Mutations at the interface of a minibinder with a DUF1579 protein

The target was a DUF1579 domain-containing protein from Actinomycetes, possibly a single domain of it.

Target sequence: MNDFDFLVGTWDVINRWRRDFIDESAEWMEEFPSVLTSTSHLENRANFSECIYPTRGFSAITLRFYDPKTELWSDYWASQRHPGVIAAPVVGRIEDGRGEFHGADVQDGVPVKVRFIWSDITANSAEWEQAMSVDAGKTWITNWTSSLRRHS

Starting minibinder sequence: MKDKFLVVAYDKRTGERYQDQIIAKSHEEAAEKFIKKHLAGENVKNFEFLLINLDKDLKLRKK

The two are predicted to dock like this:
Amino acid sequence: MNDFDFLVGTWDVINRWRRDFIDESAEWMEEFPSVLTSTSHLENRANFSECIYPTRGFSAITLRFYDPKTELWSDYWASQRHPGVIAAPVVGRIEDGRGEFHGADVQDGVPVKVRFIWSDITANSAEWEQAMSVDAGKTWITNWTSSLRRHS
Amino acid sequence: MKDKFLVVAYDKRTGERYQDQIIAKSHEEAAEKFIKKHLAGENVKNFEFLLINLDKDLKLRKK
């Protein structure tokens, strides 16, 4: 239930995107910053993040809910770039400074599996990545990485 | 004008969570529609609500 307690606060984030999320040969784009602010809600059963991308001119949110029956978290994304849309959740947990979350989505009209990985979590730093699979989880294309450093 | 809202209700007694996407013209209307649809006959004081207008600024609002 305390999986996202580390995240509460404000973070400076350095991001990289692969130019095409489902093309393994696509180049990585130039890194870009974001600011992440996270708060805890519903007696520690929810976590909310606001992500501001100043060089890209938009904001997004992540809303995370804990299910006490499964002991798993569901992680939902919504972006100002896609008004009225909230993504299908990725589901998982964090244990011992690492967590994997899995879900399904559609990328450029293609059904994909989605994987988030949180890793190397400390009080003041964390690493995150997203990968997608177009072959039902047989191979994975990492297409977004984020390095988090707590804002002092 | 009508927007799409994410509405989440948490039962403070049981830890049970309800959620839905509701078309409404305001946060207040979204909550009212959500309560009628999912919490008919319930005492709303037993619940904590989170609301987000998915079409607008994506700010978290508690009710």

All structures and effects on binding described here are estimates from structure prediction, and none was measured.

The first candidate, V8->I + L50->K, was predicted to be strongly deleterious. In the starting design, V8 on the binder's first strand lay against target F65, and L50 on the third strand against target L42. The candidate could not be placed reliably on the target. A charged lysine may suit this hydrophobic surface poorly, although the bulkier isoleucine could also have contributed.

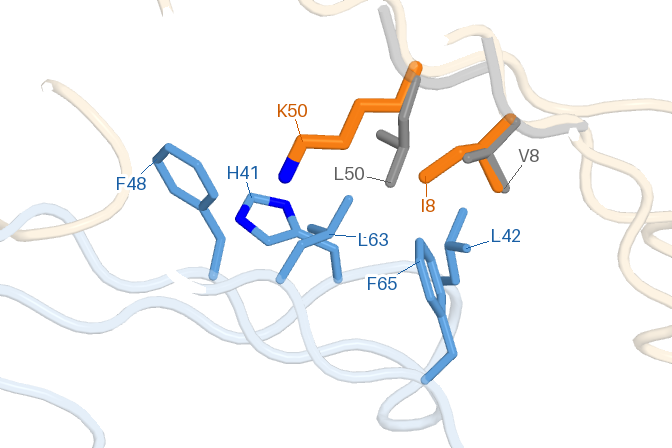
V8->I + L50->K overlaid on the earlier pose, with old side chains in gray, new ones in orange and target H41, L42, F48, L63 and F65 in blue. Throughout, dashed lines are the polar contacts of just the one model drawn; some don't hold up in repeat predictions, and the text doesn't count them.

With Y10->E + L54->I, the modelled interface deteriorated severely. Binder Y10, on the first strand, had contacted target L42 and R45 and hydrogen-bonded to the latter. L54, in a binder loop, had rested on target G84 and I86, with a backbone-to-backbone hydrogen bond to G84. No dependable pose remained, so the lost aromatic ring and the branching introduced beside that backbone bond were both possible causes.

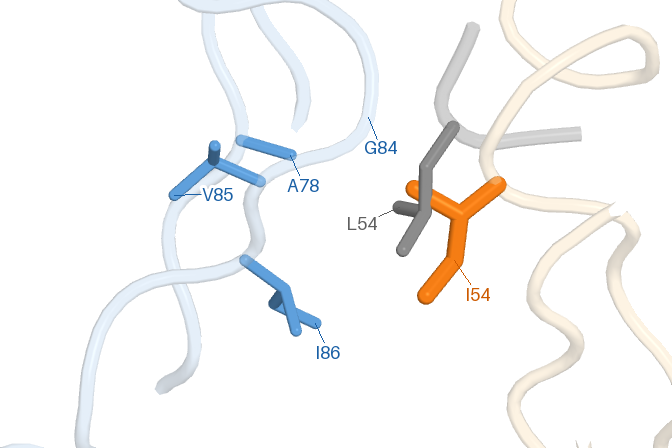
L54->I beside target A78, G84, V85 and I86.

L58->F + L60->S was also predicted to be highly deleterious. These binder loop leucines had covered separate patches, L58 meeting target I61, A78, S79 and Q80, and L60 meeting target H41 and F48. The binding mode became uncertain, perhaps because phenylalanine crowded the first patch or because the small, polar serine left the second uncovered.

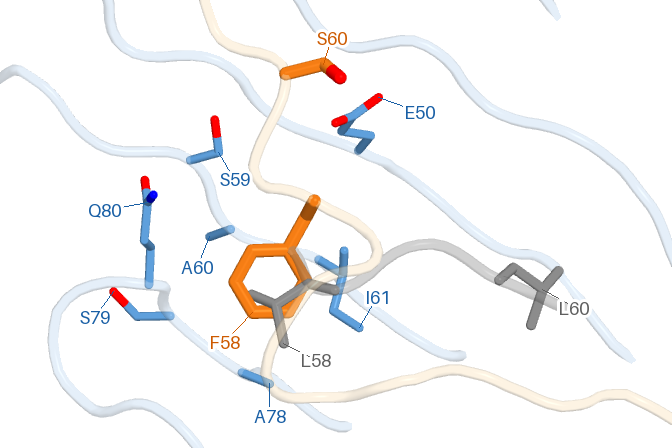
L58->F + L60->S near target I61, A78, S79 and Q80.

The single mutation L50->A made the modelled interface much worse. Shortening this third-strand side chain removed the carbons that had reached target L42, and no credible pose was found. With nothing else changed, the result suggested that the leucine supplied essential hydrophobic bulk, whether for the contact itself or for the binder's fold.

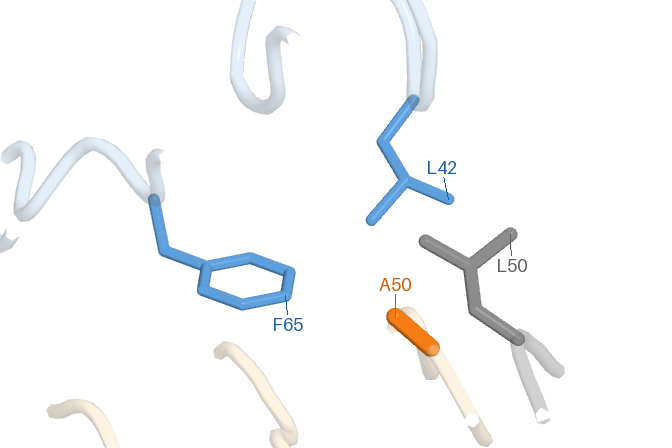
L50->A with target L42 and F65.

For K4->V + I52->Y, the predicted effect was strongly deleterious. K4, on the binder's first strand, had hydrogen-bonded to the backbone of target G84, while I52, on the third, had nestled against target F48, I61 and L63. The candidate had no well-defined placement. Valine cannot donate a side-chain hydrogen bond, and tyrosine may have been too large for its site, but the two effects could not be separated.

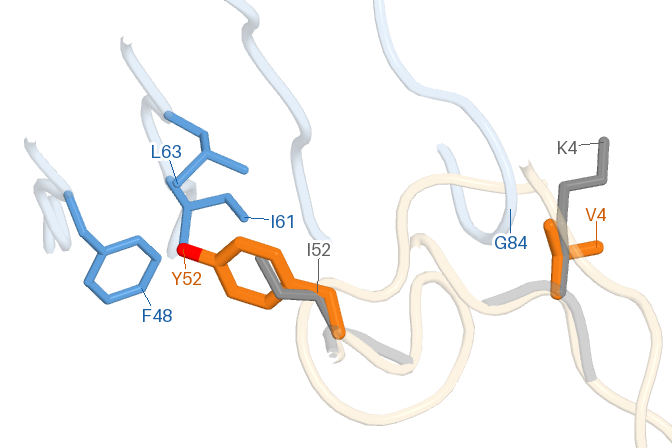
K4->V + I52->Y superposed on the earlier pose, with target F48, I61, L63 and G84.

K56->Q was predicted to be neutral. The lysine, in a binder loop, had only grazed target Q80, and the glutamine made no persistent contact, so the charge appeared dispensable. The starting design remained the incumbent.

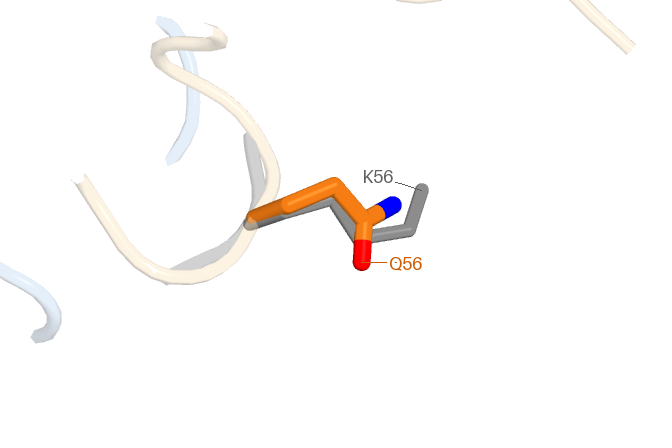
K56->Q, with no target residue close enough to be drawn.

With R17->M, the modelled interface improved. On the binder's second strand, arginine had lain against target F65, whereas methionine contacted both F65 and R45. An uncharged, flexible side chain plausibly kept the nonpolar packing while removing a positive charge near the target's arginine. Binder Y10 also moved its hydrogen bond from target R45 to E43, and the backbone of binder G15 gained one to R45. This candidate became the incumbent.

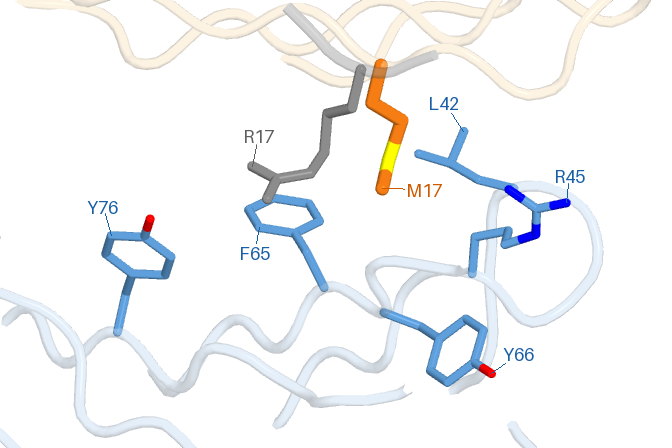
R17->M among target L42, R45, F65 and Y76.

L50->W was predicted to be markedly deleterious. In the incumbent, this third-strand leucine touched target H41 and L42, and tryptophan extended that reach to A46, F48, L63 and F65. However, binder M17 lost its contact with target R45, and binder I52 its contact with target F48. The large ring seemed to spread over the target at the expense of its neighbours' fit.

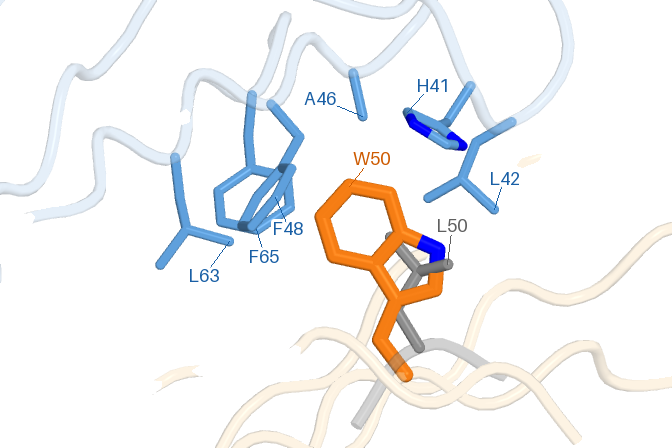
L50->W against target H41, L42, A46, F48, L63 and F65.

K62->T left the modelled interface essentially unchanged. Both side chains at this position on the binder's fourth strand merely brushed target H41, consistent with a peripheral site that needed neither length nor charge. The mutation was not retained.

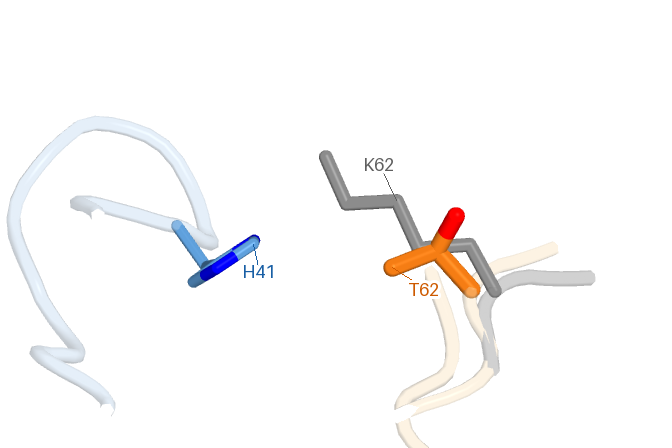
K62->T next to target H41.

The candidate Y10->R + L58->I brought a sharp deterioration of the modelled interface. Binder Y10 had lain across target L42, E43 and R45, and binder L58 against target I61 and A78 to Q80. No reliable pose was obtained. Arginine would have put a positive charge beside target R45, and isoleucine would have reshaped the loop's contact, so either might have been responsible.

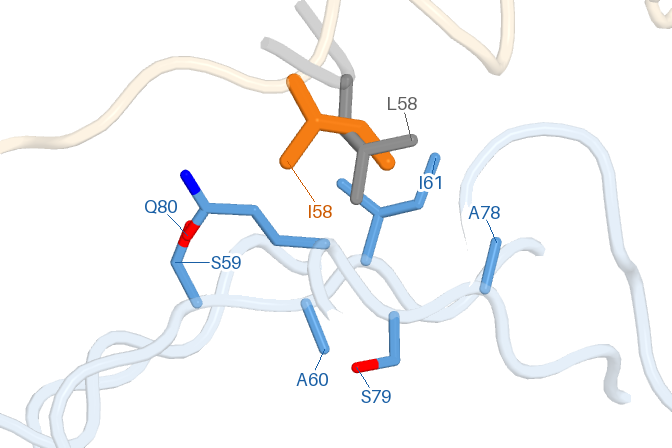
L58->I near target I61, A78, S79 and Q80.

L60->A was predicted to be strongly deleterious. In this binder loop, alanine still touched target F48 but no longer reached H41, and neighbouring L58 lost target Q80. Elsewhere, binder Y10 switched its hydrogen bond back to target R45, and binder G15 lost its own. A new salt bridge from binder E16 to target K69 and a hydrogen bond from binder Q19 to target Y76 apparently could not make up for the missing leucine.

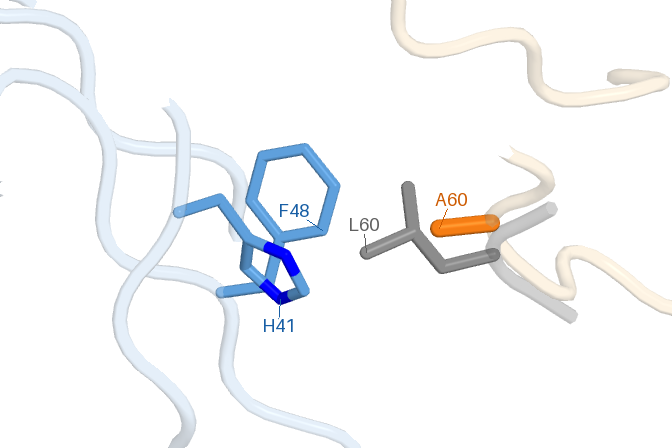
L60->A with target H41 and F48.

After L50->H, the modelled interface was again far poorer. A polar ring replaced the third-strand leucine that had met target H41 and L42, and the binder's position became uncertain. Taken with the alanine, tryptophan and, less directly, lysine candidates, this suggested a requirement for a nonpolar side chain of about leucine's size and shape.

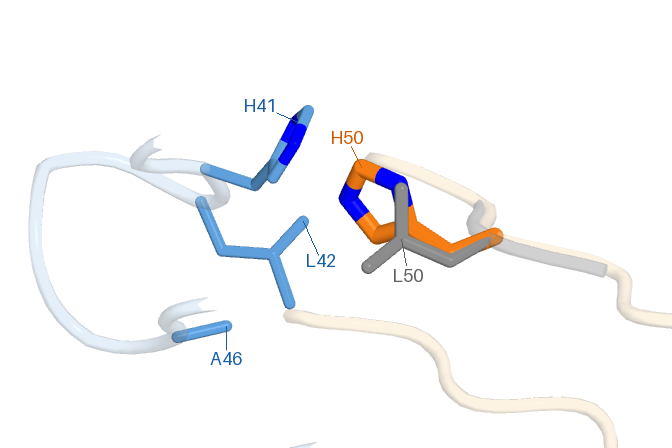
L50->H laid onto the earlier pose, with target H41, L42 and A46.

V8->M + Y10->F, both on the binder's first strand, was predicted to be highly deleterious. Methionine added target L63 to valine's contact with F65, while phenylalanine kept tyrosine's packing but could not hydrogen-bond to target E43. Binder G15 and M17 both lost their contacts with target R45, although the E16 and Q19 interactions with target K69 and Y76 appeared again. The missing hydroxyl or the longer methionine may have unsettled the region around R45.

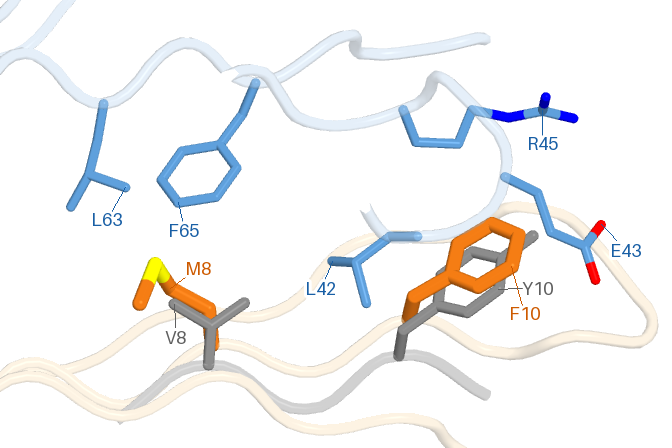
V8->M + Y10->F with target L42, E43, R45, L63 and F65.

The pair L6->F + Q19->K was predicted to be beneficial. On the binder's first strand, L6 had scarcely reached target L63 and I86, whereas phenylalanine packed against both and against F65 and Y76. On the second strand, lysine turned glutamine's marginal contact with target F65 and Y76 into packing, and binder Q21 now met target I86. Fuller coverage of this hydrophobic patch probably outweighed the loss of the binder's K4 and G15 hydrogen bonds and of L50's contact with target H41. Neither mutation could be credited alone, and both passed into the new incumbent.

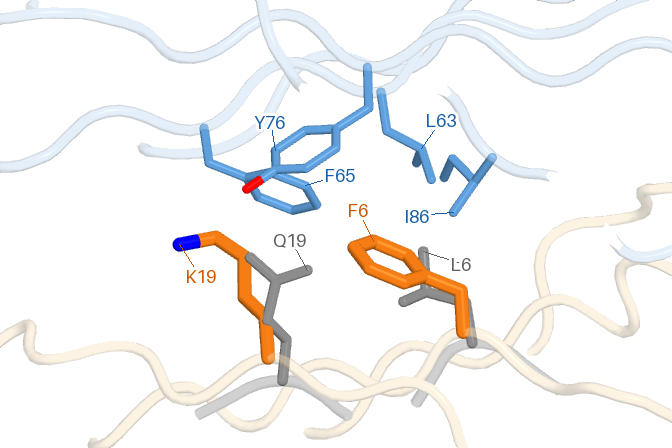
L6->F + Q19->K against target L63, F65, Y76 and I86.

A40->P had a neutral predicted effect. Neither residue made lasting contact with the target, and this binder loop apparently accommodated proline's restricted backbone. The incumbent was kept.

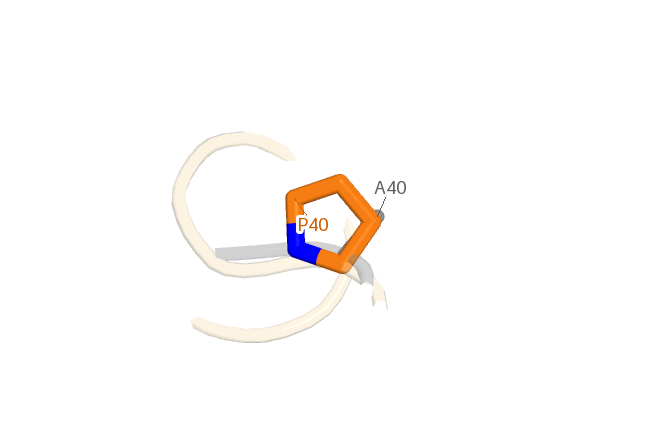
A40->P, with no target residue near enough to be shown.

With K2->E + I52->V, the modelled interface was about as good as before. Binder position 2, near the amino terminus, made no steady target contact with either charge. On the third strand, valine kept isoleucine's contact with target I61 but lost F48, while binder G15 regained its hydrogen bond to target R45. A slightly smaller aliphatic residue thus seemed tolerable, but neither mutation was carried forward.

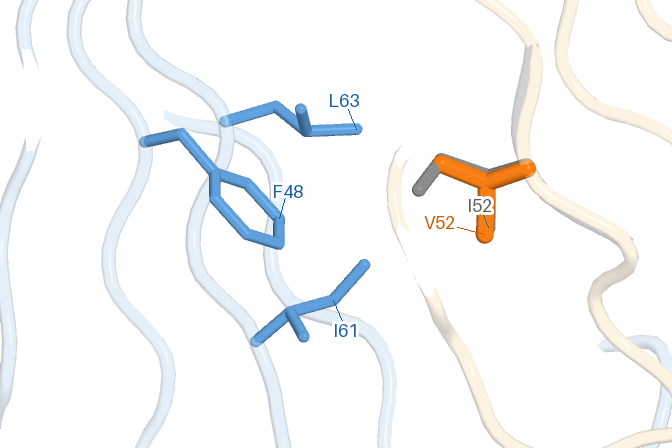
I52->V beside target F48, I61 and L63.

D55->E + L58->D, both in a binder loop, was predicted to be severely deleterious. Glutamate lay against target P83 and G84 but lacked the hydrogen bond that D55 had made to the G84 backbone. Aspartate at position 58 hardly reached target I61 and gave up leucine's packing on A78, S79 and Q80. A short, charged side chain was probably a poor cover for that patch, though the lost hydrogen bond may also have mattered.

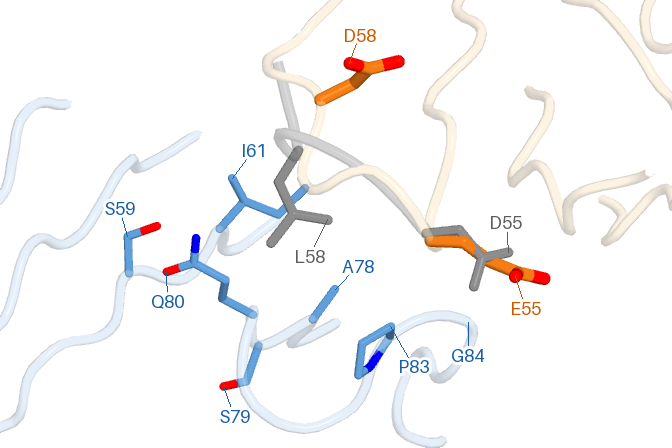
D55->E + L58->D with target I61, A78, S79, Q80, P83 and G84.

The best design overall was therefore the one carrying L6->F + R17->M + Q19->K. It was predicted to be an improvement on the starting design, and its interface was modelled with confidence.

Final minibinder sequence: MKDKFFVVAYDKRTGEMYKDQIIAKSHEEAAEKFIKKHLAGENVKNFEFLLINLDKDLKLRKK

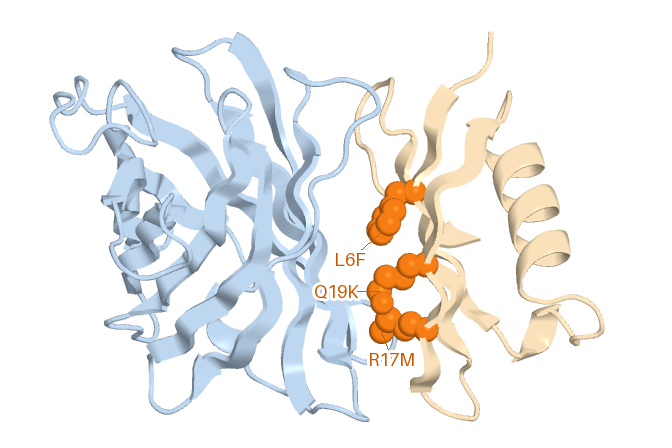
The final complex, with the target in pale blue, the binder in pale orange and the side chains that differ from the start as orange spheres.

Overall, the predictions favored closely fitted nonpolar packing across the target's strands. The clearest requirements were the binder's leucines at position 50, against target L42, and position 60, against target H41 and F48. Both modelled improvements arose around target F65, from an uncharged methionine at binder position 17 and from an aromatic ring at position 6 paired with a long lysine at 19. Target I61 was suitably met by isoleucine or valine at binder position 52.

Less directly, since they were changed only in pairs, the predictions favored keeping binder V8 against target F65, Y10 with its hydroxyl at target E43, L54 and D55 hydrogen-bonded to the backbone of target G84, and L58 over target I61 and A78. Binder K59 formed a salt bridge with target E50 but was never varied, while binder positions 2, 40, 56 and 62 tolerated the substitutions tried. The changes to avoid, according to the models, were shrinking the central leucines, making them polar or charged, and adding bulk at position 50, where wider contact came with a poorer interface.